Successive edits to an antibody Fv against a bacterial Ig-like domain

The target is a Bacterial Ig-like domain-containing protein from Bacteroidales, and the sequence used may be one domain of it.

Target sequence: MGFPIDSLKIEWRNNTDSRVFFGEWFEIQRKENGLWKELSIDTKYMNDGRCEIVFNMIAYILEASSTCNDVVKPWFYGKNLGPGIYRLAKTFSFDNKEEQDTAYIEFEIR

Starting antibody, heavy chain then light chain: VH: EVQLVESGGGLMRPGGSLKLSCAASGFTVRSYAMSWVRQTPEKRLEWVAYIYPGPGLTYYADTEKGRFTISRDNAKNTLYLQLSSLKIEDTAMYYCVRINPPLSANMYWGQGTSVTVSS VL: DIKMTQSPSSMYASLGERVTFTCKASQDISSFVSWFQQRPGKSPKTLIYRSTTLKDGVPSRFSGSGSGQDYSLTISSLEYEDMGVYFCLQVYSNALTFGGGTKLELK

In silico complex, binder last:
Amino acid sequence: MGFPIDSLKIEWRNNTDSRVFFGEWFEIQRKENGLWKELSIDTKYMNDGRCEIVFNMIAYILEASSTCNDVVKPWFYGKNLGPGIYRLAKTFSFDNKEEQDTAYIEFEIR
Amino acid sequence: EVQLVESGGGLMRPGGSLKLSCAASGFTVRSYAMSWVRQTPEKRLEWVAYIYPGPGLTYYADTEKGRFTISRDNAKNTLYLQLSSLKIEDTAMYYCVRINPPLSANMYWGQGTSVTVSS
Amino acid sequence: DIKMTQSPSSMYASLGERVTFTCKASQDISSFVSWFQQRPGKSPKTLIYRSTTLKDGVPSRFSGSGSGQDYSLTISSLEYEDMGVYFCLQVYSNALTFGGGTKLELK
Repeated sequence: MGFPIDSLKIEWRNNTDSRVFFGEWFEIQRKENGLWKELSIDTKYMNDGRCEIVFNMIAYILEASSTCNDVVKPWFYGKNLGPGIYRLAKTFSFDNKEEQDTAYIEFEIR
Repeated sequence: EVQLVESGGGLMRPGGSLKLSCAASGFTVRSYAMSWVRQTPEKRLEWVAYIYPGPGLTYYADTEKGRFTISRDNAKNTLYLQLSSLKIEDTAMYYCVRINPPLSANMYWGQGTSVTVSS
Repeated sequence: DIKMTQSPSSMYASLGERVTFTCKASQDISSFVSWFQQRPGKSPKTLIYRSTTLKDGVPSRFSGSGSGQDYSLTISSLEYEDMGVYFCLQVYSNALTFGGGTKLELK
């Protein structure tokens, strides 16, 4: 069983001339045999096969050439966040684009 | 091109069950928030449920609590809504929707599948 | 829940007229509003998101405005294909709520 992780502090850095919108949603993936694999929700947080979580739909604005801090709390992964190599995925959009992009941050749990 | 095609609607008696499907193309359903929205005979639009991108986190409207289950099959690129304990007030056109969070609810709508519940 | 009130429930207009739809939220929703068109017999289509941003492929005669609790959708010059029902949606809260719709009919 991995050591519980309460939160992950991240910094957004926008080095572009466009505003960036991002939200609360995140996903963590585990590196297995050189590939990034989906990390399951810990079954102790499942109720009738459901884990009901609300990510607010509100977009946060990150201005051009600026930074901000963000914090994610991956409690619903529970015991599945054991020792290993992981990446955090966050979606964002540029001001003038309809399609989302994804940013990744690698981290290790020892 | 984003396309969403719903199916599985029909005529049901109260207390019945039905599973709706939404076949998606032009994108990967696992990568987007997906939702069901229904339109009543009075033309009111009502949000029903979400499934978030990734490992299957979900959120439901209070009025549908415990009776409906949203799910997806990533291999088939298909979204589902299991309707159980149907009531007359569940009569509606059910739409599959792709949502573009975090930004704006820039939504892509399917054609809908009709569910009628009557005694 | 945040209530979205659209009025009137229906309106009549002639081809070429400017038409404005309004939507009032029960609280400040910080421009987290989308607008949808539903033509007769069709599913809804997104026109505007984030209060003022035109979805790609939507004709430039459509525009959105507003802030706080009060939002509007405008058609600068009505065309026959614009007949249908127009809905607003707030996405400020997680319990998404739609307005009741405004039906647009040819005079």

Every structure and every binding outcome described here is computed by a model, and none has been measured. Residues are numbered sequentially along each chain, not by an antibody numbering scheme.

The first mutant combines heavy R30S, in CDR-H1, with light F32L, in CDR-L1. It ranks lower than the starting antibody, which remains the incumbent. Heavy R30 forms salt bridges with E27 and E38 of the target, and the serine that replaces it makes no lasting contact. Light F32 packs against the target's I58 and A59, while leucine keeps only I58. The loss of a positive charge facing two acids is a likely contributor, although the light-chain edit may also matter.

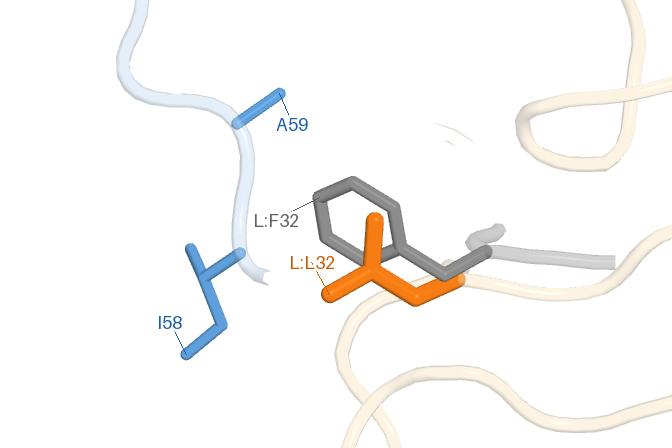
Light F32L beside target residues I58 and A59, with the old side chain in gray, the new one in orange and the target in blue. These views use one predicted model apiece and draw its polar contacts as dashes; the discussion ignores those that don't recur across predictions.

The next mutant carries heavy Y52L, in CDR-H2, and light Y92W, in CDR-L3. The predicted effect is negative, and the incumbent stays. Heavy Y52 packs on the target's W25 and F55 and also hydrogen-bonds to the backbone of F55. Leucine retains the packing but has no hydroxyl, so that hydrogen bond disappears. Light W92 still packs on the target's I58, as the tyrosine does. The lost hydrogen bond is a plausible reason for the drop, but the two edits are not separated.

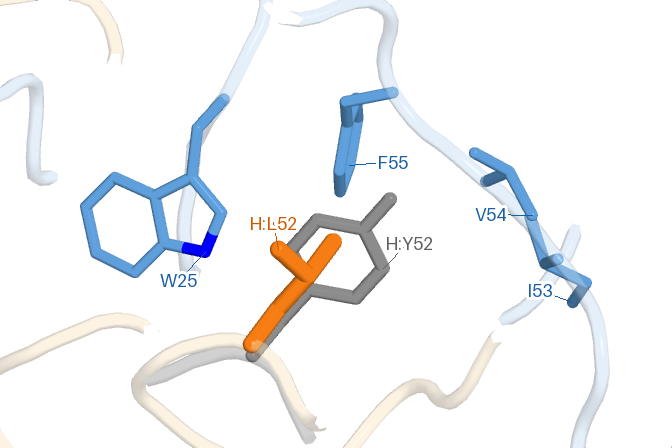
Heavy Y52L with target residues W25, I53, V54 and F55.

Heavy Y50F and heavy L57Y, both in CDR-H2, are tried together. This mutant is computed to be unfavorable, and the incumbent is kept. Phenylalanine at heavy 50 still packs on the target's M57. Heavy L57 sits among I41, C51, I53, F55 and F76 of the target. Tyrosine there gives up C51 and I53 but reaches W25 and hydrogen-bonds to Y77 and to the backbone of F26. The new contacts look attractive, so the contact list alone does not explain the result. One possibility is that a larger, more polar side chain suits this largely nonpolar site less well than leucine.

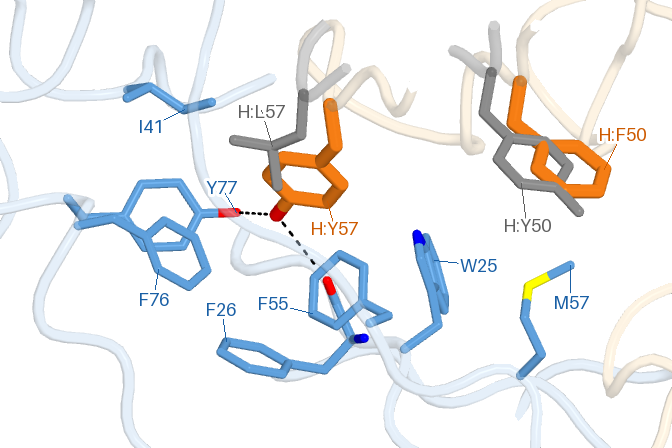
Heavy L57Y and heavy Y50F with target residues W25, F26, I41, F55, M57, F76 and Y77.

Three edits follow at once: heavy Y59F in CDR-H2, heavy P102Y in CDR-H3 and light F32T in CDR-L1. The mutant ranks level with the incumbent, which is not replaced. Heavy F59 keeps the tyrosine's packing on the target's V54. Heavy P102 touches F22 and G23 of the target; tyrosine adds F21, T91 and F92, with a hydrogen bond to T91. Light T32, by contrast, loses the phenylalanine's contacts with I58 and A59. Gains in the heavy chain may be offsetting losses in the light chain, though the combination cannot show this.

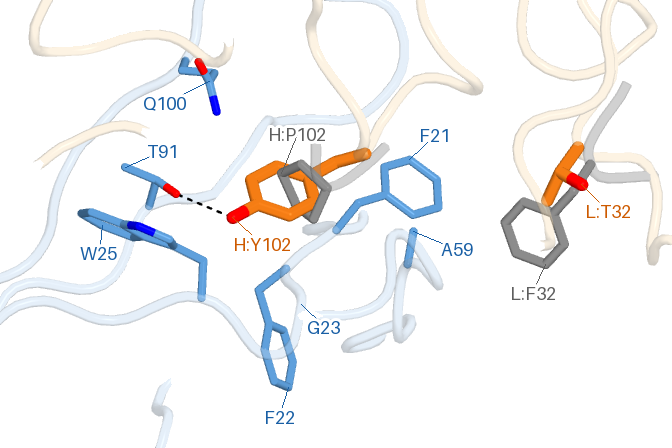
Heavy P102Y and light F32T with target residues F21, F22, G23, W25, A59, T91 and Q100.

Heavy G54Y is then paired with heavy Y59F, both in CDR-H2. The mutant ranks far lower, and the incumbent stands. Heavy G54 scarcely meets the target, whereas tyrosine packs on E27 and E38, hydrogen-bonds to E38 and hydrogen-bonds to the backbone of L39. Its neighbors fare less well: heavy P55 loses E38, heavy L57 loses I41, and heavy T58 loses its backbone-to-backbone hydrogen bond with C51. Heavy F59 no longer holds V54. The bulk of tyrosine in place of glycine may disturb the loop. Because Y59F also appears in the preceding mutant, which ranks level, suspicion falls more on G54Y, without proof.

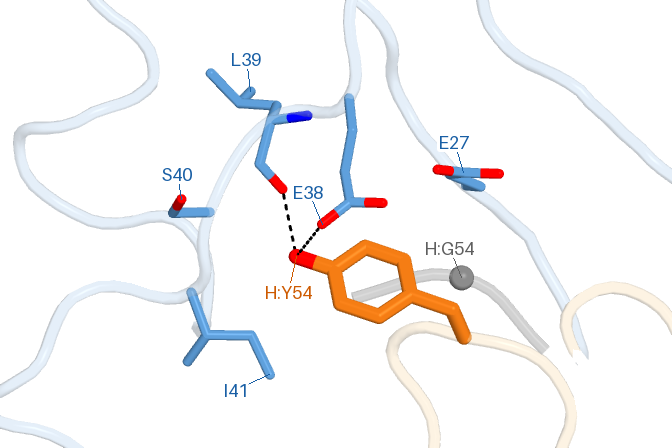
Heavy G54Y with target residues E27, E38, L39, S40 and I41.

A smaller residue goes into the same place in the next mutant, heavy G54T, alongside light V91A in CDR-L3. The predicted effect is again negative, and the incumbent does not change. Heavy T54 gains hydrogen bonds to W25 and E27 of the target. In exchange, the backbone of heavy P53 loses its hydrogen bond to W25, and heavy P55 loses its packing on E27 and I41. Light 91 makes only slight contact with the target's M57 before and after. Any side chain at heavy 54 may crowd its neighbors, which would fit both replacements tried.

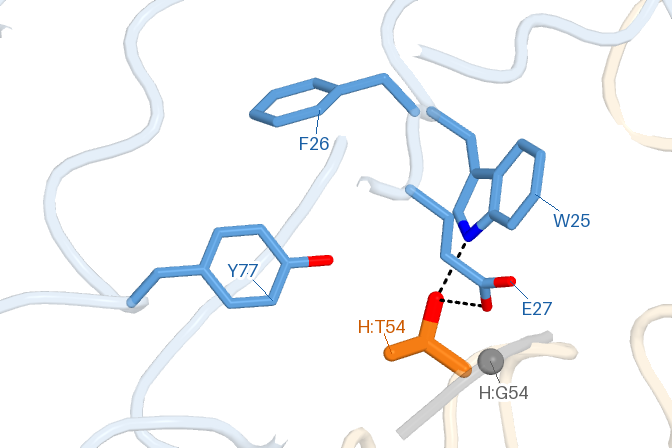
Heavy G54T with target residues W25, F26, E27 and Y77.

Heavy P53W and heavy Y59M, in CDR-H2, are joined by light D56N in CDR-L2. This mutant is computed to be strongly unfavorable, so the incumbent remains. Heavy P53 packs on the target's W25 and hydrogen-bonds to it through its backbone. Tryptophan loses that bond but spreads over W25, E27, A89 and T91. Heavy M59 only grazes V54, where tyrosine packs. Light N56 keeps the backbone hydrogen bond to E98 and the packing there, while removing a negative charge close to that acid. The size of tryptophan may displace the surrounding loop, since heavy P55 loses E38 and heavy L57 loses C51, but three edits are entangled here.

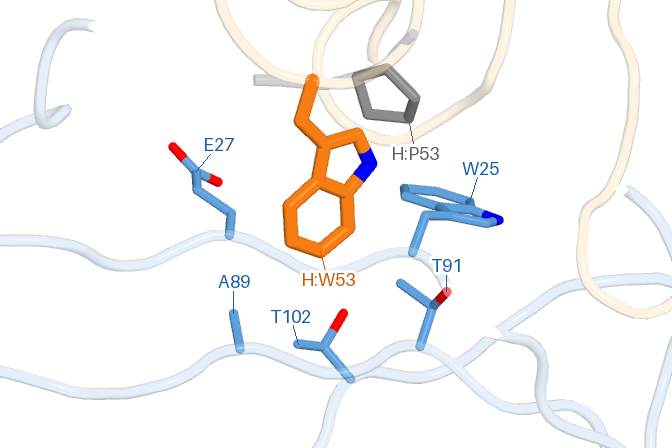
Heavy P53W with target residues W25, E27, A89, T91 and T102.

Heavy Y52P and heavy G56E, in CDR-H2, come together with heavy Y108F, at the end of CDR-H3. The mutant ranks far below the incumbent, which is retained. The model does not place these three residues with confidence, so their new contacts cannot be read. What can be said is that proline lacks the aromatic ring and hydroxyl with which heavy Y52 meets the target's W25 and F55. That is a reasonable partial explanation, with the other two edits unresolved.

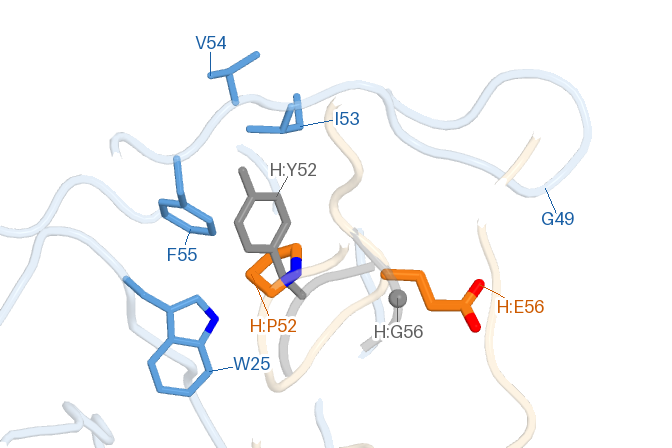
Heavy Y52P and heavy G56E with target residues W25, G49, I53, V54 and F55.

In the next mutant, heavy R30H in CDR-H1 accompanies heavy L57W and heavy Y59A in CDR-H2. It ranks much lower, and the incumbent holds. Histidine makes only slight contact with the target's E27 and E38, where arginine forms salt bridges. Heavy W57 keeps I41, I53, F55 and F76 and adds F26, but loses C51. Heavy A59 is too small to pack on V54 as tyrosine does. The weakened charge pairing at heavy 30 probably contributes, though no single edit can be held responsible.

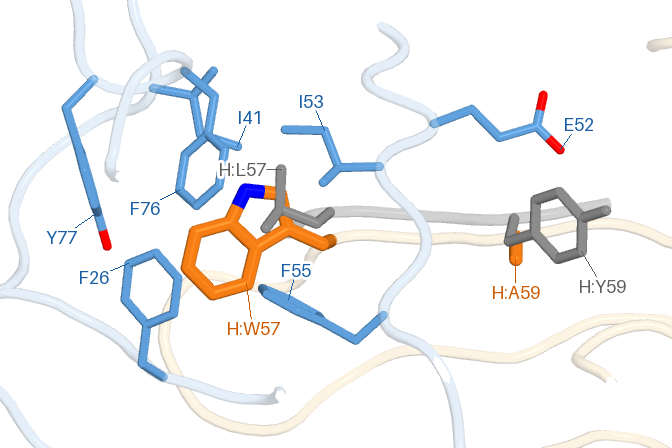
Heavy L57W and heavy Y59A with target residues F26, I41, E52, I53, F55, F76 and Y77.

Heavy L57I in CDR-H2 is combined with heavy P101Q in CDR-H3 and light S93N in CDR-L3. The mutant ranks higher and becomes the new incumbent. Heavy I57 stays packed on I41, I53, F55 and F76 of the target, losing only C51. Heavy Q101 forms a backbone hydrogen bond to Q100, where proline made only passing contact. Light N93 grazes M57, and light N94 loses its side-chain hydrogen bond to the backbone of M57. Isoleucine, nonpolar and similar in size to leucine, appears to suit its site, but the share owed to each edit is unknown.

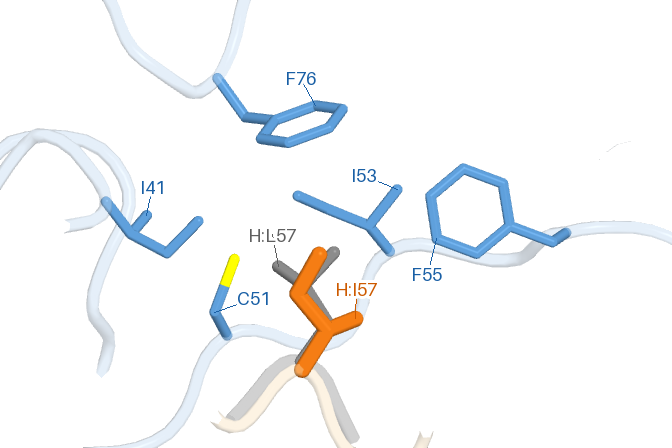
Heavy L57I with target residues I41, C51, I53, F55 and F76.

On this new background, heavy Y52E in CDR-H2 is tested with light N93V in CDR-L3. The predicted effect is strongly negative, and the edits are not carried forward. Glutamate still packs on the target's F55, but it loses W25 and the hydrogen bond to the F55 backbone. Light V93 loses the slight contact with M57, while its neighbor light V91 begins to pack there. A charged side chain is probably a poor substitute for an aromatic one between W25 and F55.

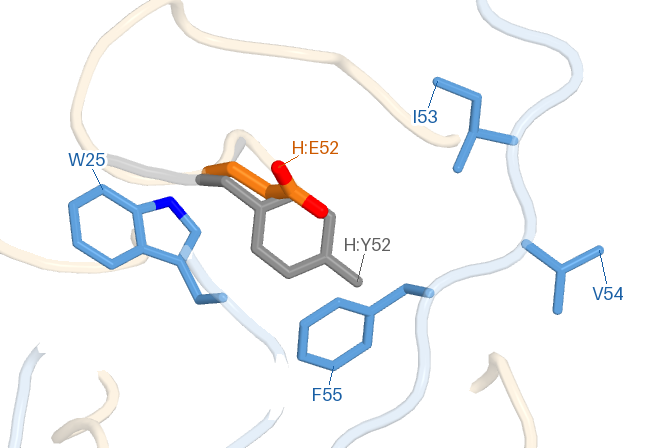
Heavy Y52E with target residues W25, I53, V54 and F55.

Heavy Y59D in CDR-H2, heavy N100F in CDR-H3 and light N94D in CDR-L3 make up the next mutant. It ranks lower than the incumbent, which is unchanged. Heavy D59 still packs on the target's V54. Heavy F100 packs on S93, E98, E99 and Q100, but gives up the asparagine's hydrogen bond to the backbone of E98. Light D94 moves its packing from V54 to M57. Adding two negative charges to a surface that already contains several acids may be unhelpful, although the loss of the heavy 100 hydrogen bond could matter as well.

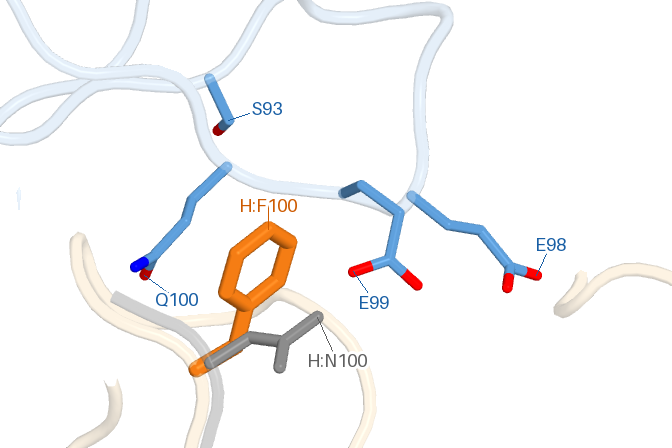
Heavy N100F with target residues S93, E98, E99 and Q100.

Heavy A105G in CDR-H3 is paired with light F32N in CDR-L1. This mutant is computed to be favorable and takes over as the incumbent. Heavy 105 has no steady contact with the target in either form. Light N32 keeps the packing on I58 and exchanges the packing on A59 for a hydrogen bond to that residue's backbone. Elsewhere heavy P102 and L103 begin to pack on S93, while light R50 loses its salt bridge with D95. The polar amide of asparagine offers a hydrogen bond that phenylalanine cannot, which may help, but any indirect effect of the glycine remains hidden.

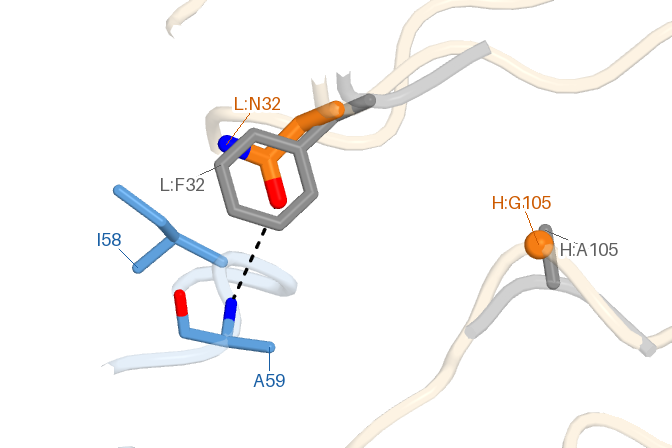
Light F32N and heavy A105G with target residues I58 and A59.

Next come heavy N100D in CDR-H3 and light R50L in CDR-L2. The mutant ranks about equal to the incumbent, and neither edit is kept. Heavy D100 loses the hydrogen bond to the backbone of E98 and only grazes E98 and Q100. Light L50 packs on the target's F21 just as arginine does, and in this incumbent the arginine has no salt bridge left to lose. That preserved packing may be why the light-chain change costs little.

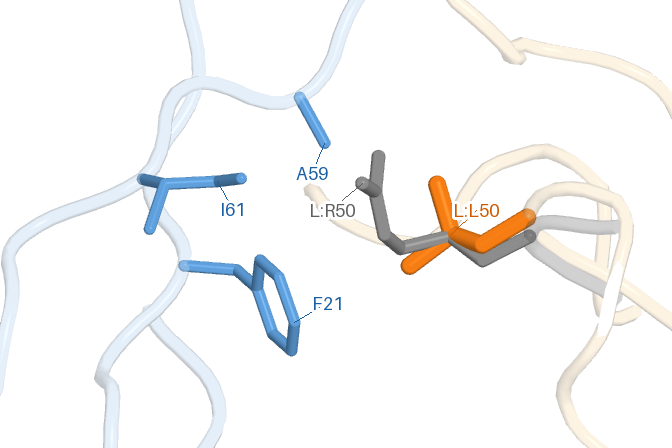
Light R50L with target residues F21, A59 and I61.

Light R50L returns, now with heavy Y32I in CDR-H1 and light N94K in CDR-L3. The ranking is essentially unchanged, and the incumbent stays in place. Heavy I32 packs on the target's Q100 as tyrosine does, and light L50 again packs on F21. Light K94 keeps N94's packing on V54 and backbone hydrogen bond to N56, and its positive charge adds a salt bridge with E52. Why that addition brings no predicted gain is not evident from the contacts.

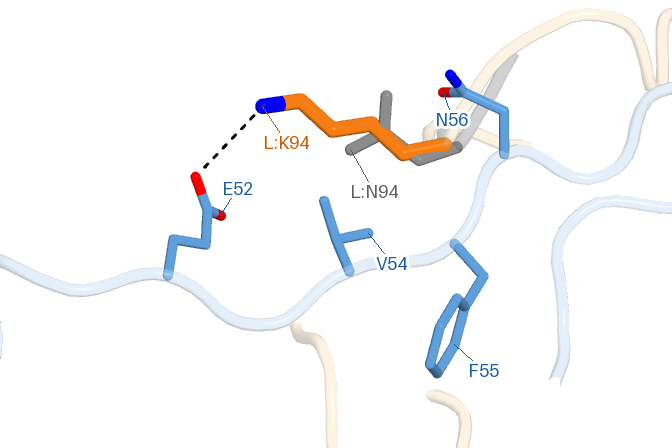
Light N94K with target residues E52, V54, F55 and N56.

Heavy I99L and heavy S104Y, in CDR-H3, are introduced with light L54W in CDR-L2. The mutant ranks higher and becomes the incumbent. Heavy Y104 keeps the packing on the target's M57 but loses serine's hydrogen bond to the M57 backbone. Heavy L99 gives up a faint contact with M57, and light W54 gains a faint one with E98. The clearest change is at the unedited heavy Q101, which now packs on W25 and T91 and hydrogen-bonds to T91 through its side chain. That rearrangement may account for the gain, but which edit causes it is not known.

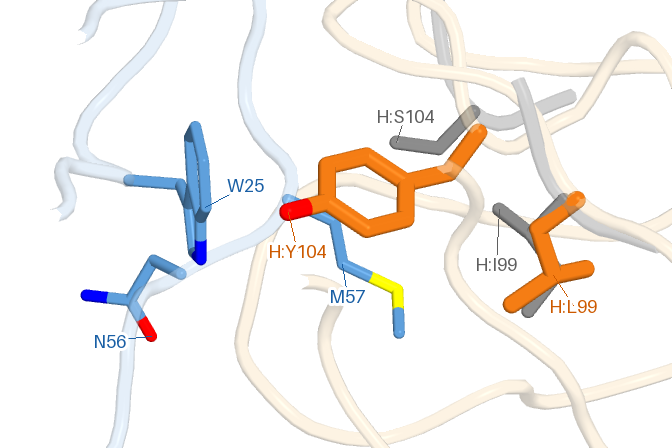
Heavy S104Y and heavy I99L with target residues W25, N56 and M57.

The last mutant has heavy Y32F in CDR-H1, heavy Y59N in CDR-H2 and light D56L in CDR-L2. It ranks on a par with the incumbent and does not displace it. Heavy F32 still packs on the target's Q100. Heavy N59 keeps V54 but loses the tyrosine's packing on E52 and hydrogen bond to it. Light L56 retains the backbone hydrogen bond to E98, and although it loses the packing there, it also removes a like charge beside that acid. These changes may roughly cancel.

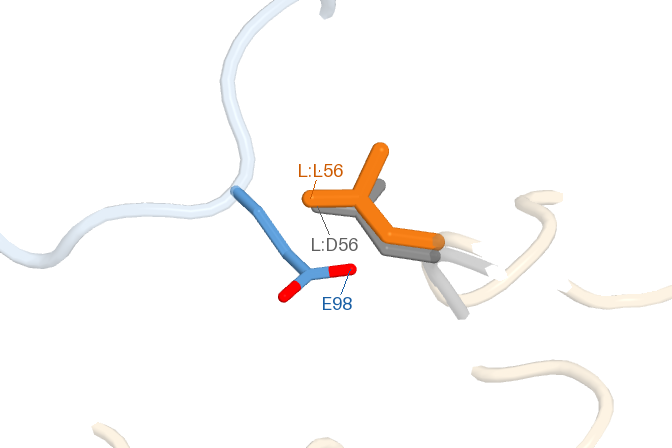
Light D56L with target residue E98.

The overall best design is therefore the incumbent with heavy I57, L99, Q101, Y104 and G105 and light N32, W54 and N93. It ranks far above the starting antibody, and its interface is modelled with confidence.

Final antibody, heavy chain then light chain: VH: EVQLVESGGGLMRPGGSLKLSCAASGFTVRSYAMSWVRQTPEKRLEWVAYIYPGPGITYYADTEKGRFTISRDNAKNTLYLQLSSLKIEDTAMYYCVRLNQPLYGNMYWGQGTSVTVSS VL: DIKMTQSPSSMYASLGERVTFTCKASQDISSNVSWFQQRPGKSPKTLIYRSTTWKDGVPSRFSGSGSGQDYSLTISSLEYEDMGVYFCLQVYNNALTFGGGTKLELK

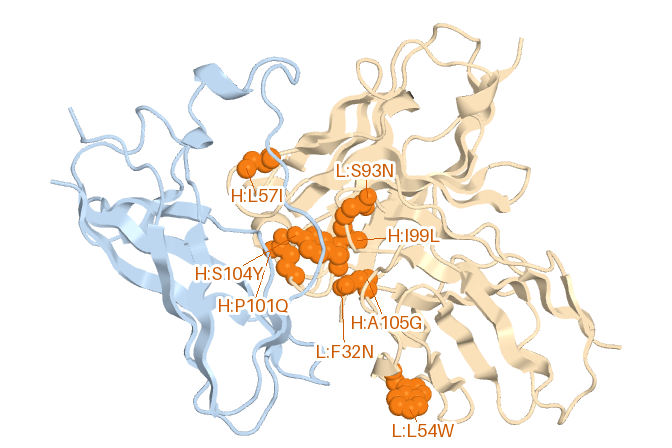
The whole final complex, with the target in pale blue, the antibody in pale orange and the side chains that differ from the start as orange spheres.

Taken together, the predictions favor a binder that meets this target mainly through its heavy chain. At heavy 30 they favor arginine, facing the acids E27 and E38; serine and histidine both appear in lower-ranked mutants. At heavy 52 they favor tyrosine, which packs on W25 and F55 and hydrogen-bonds to the F55 backbone; leucine, proline and glutamate all accompany losses. Heavy 57 seems to want a compact aliphatic side chain among I41, I53, F55 and F76, with isoleucine in the best design and tyrosine and tryptophan in poorer ones. Heavy 54 is best left as glycine, and a tryptophan at heavy 53 is best avoided. Each of these readings carries some doubt, because every mutant combines edits.

In CDR-H3, glutamine at heavy 101 is favored for its contacts with W25, T91 and Q100, and tyrosine at heavy 104 for packing on M57. On the light chain, asparagine at 32 suits the I58 and A59 edge. Other positions look more forgiving: heavy 32 accepts isoleucine or phenylalanine, and light 50 accepts leucine, without a predicted penalty. Heavy 59 tolerates phenylalanine in one combination and asparagine in another. Near E52 and E98, new acidic side chains have little to recommend them: aspartate at heavy 100 is neutral at best, and the mutant with aspartate at both heavy 59 and light 94 ranks lower. New contacts alone are a poor guide, since several mutants gain them and still fall in rank, often where neighboring residues lose their own.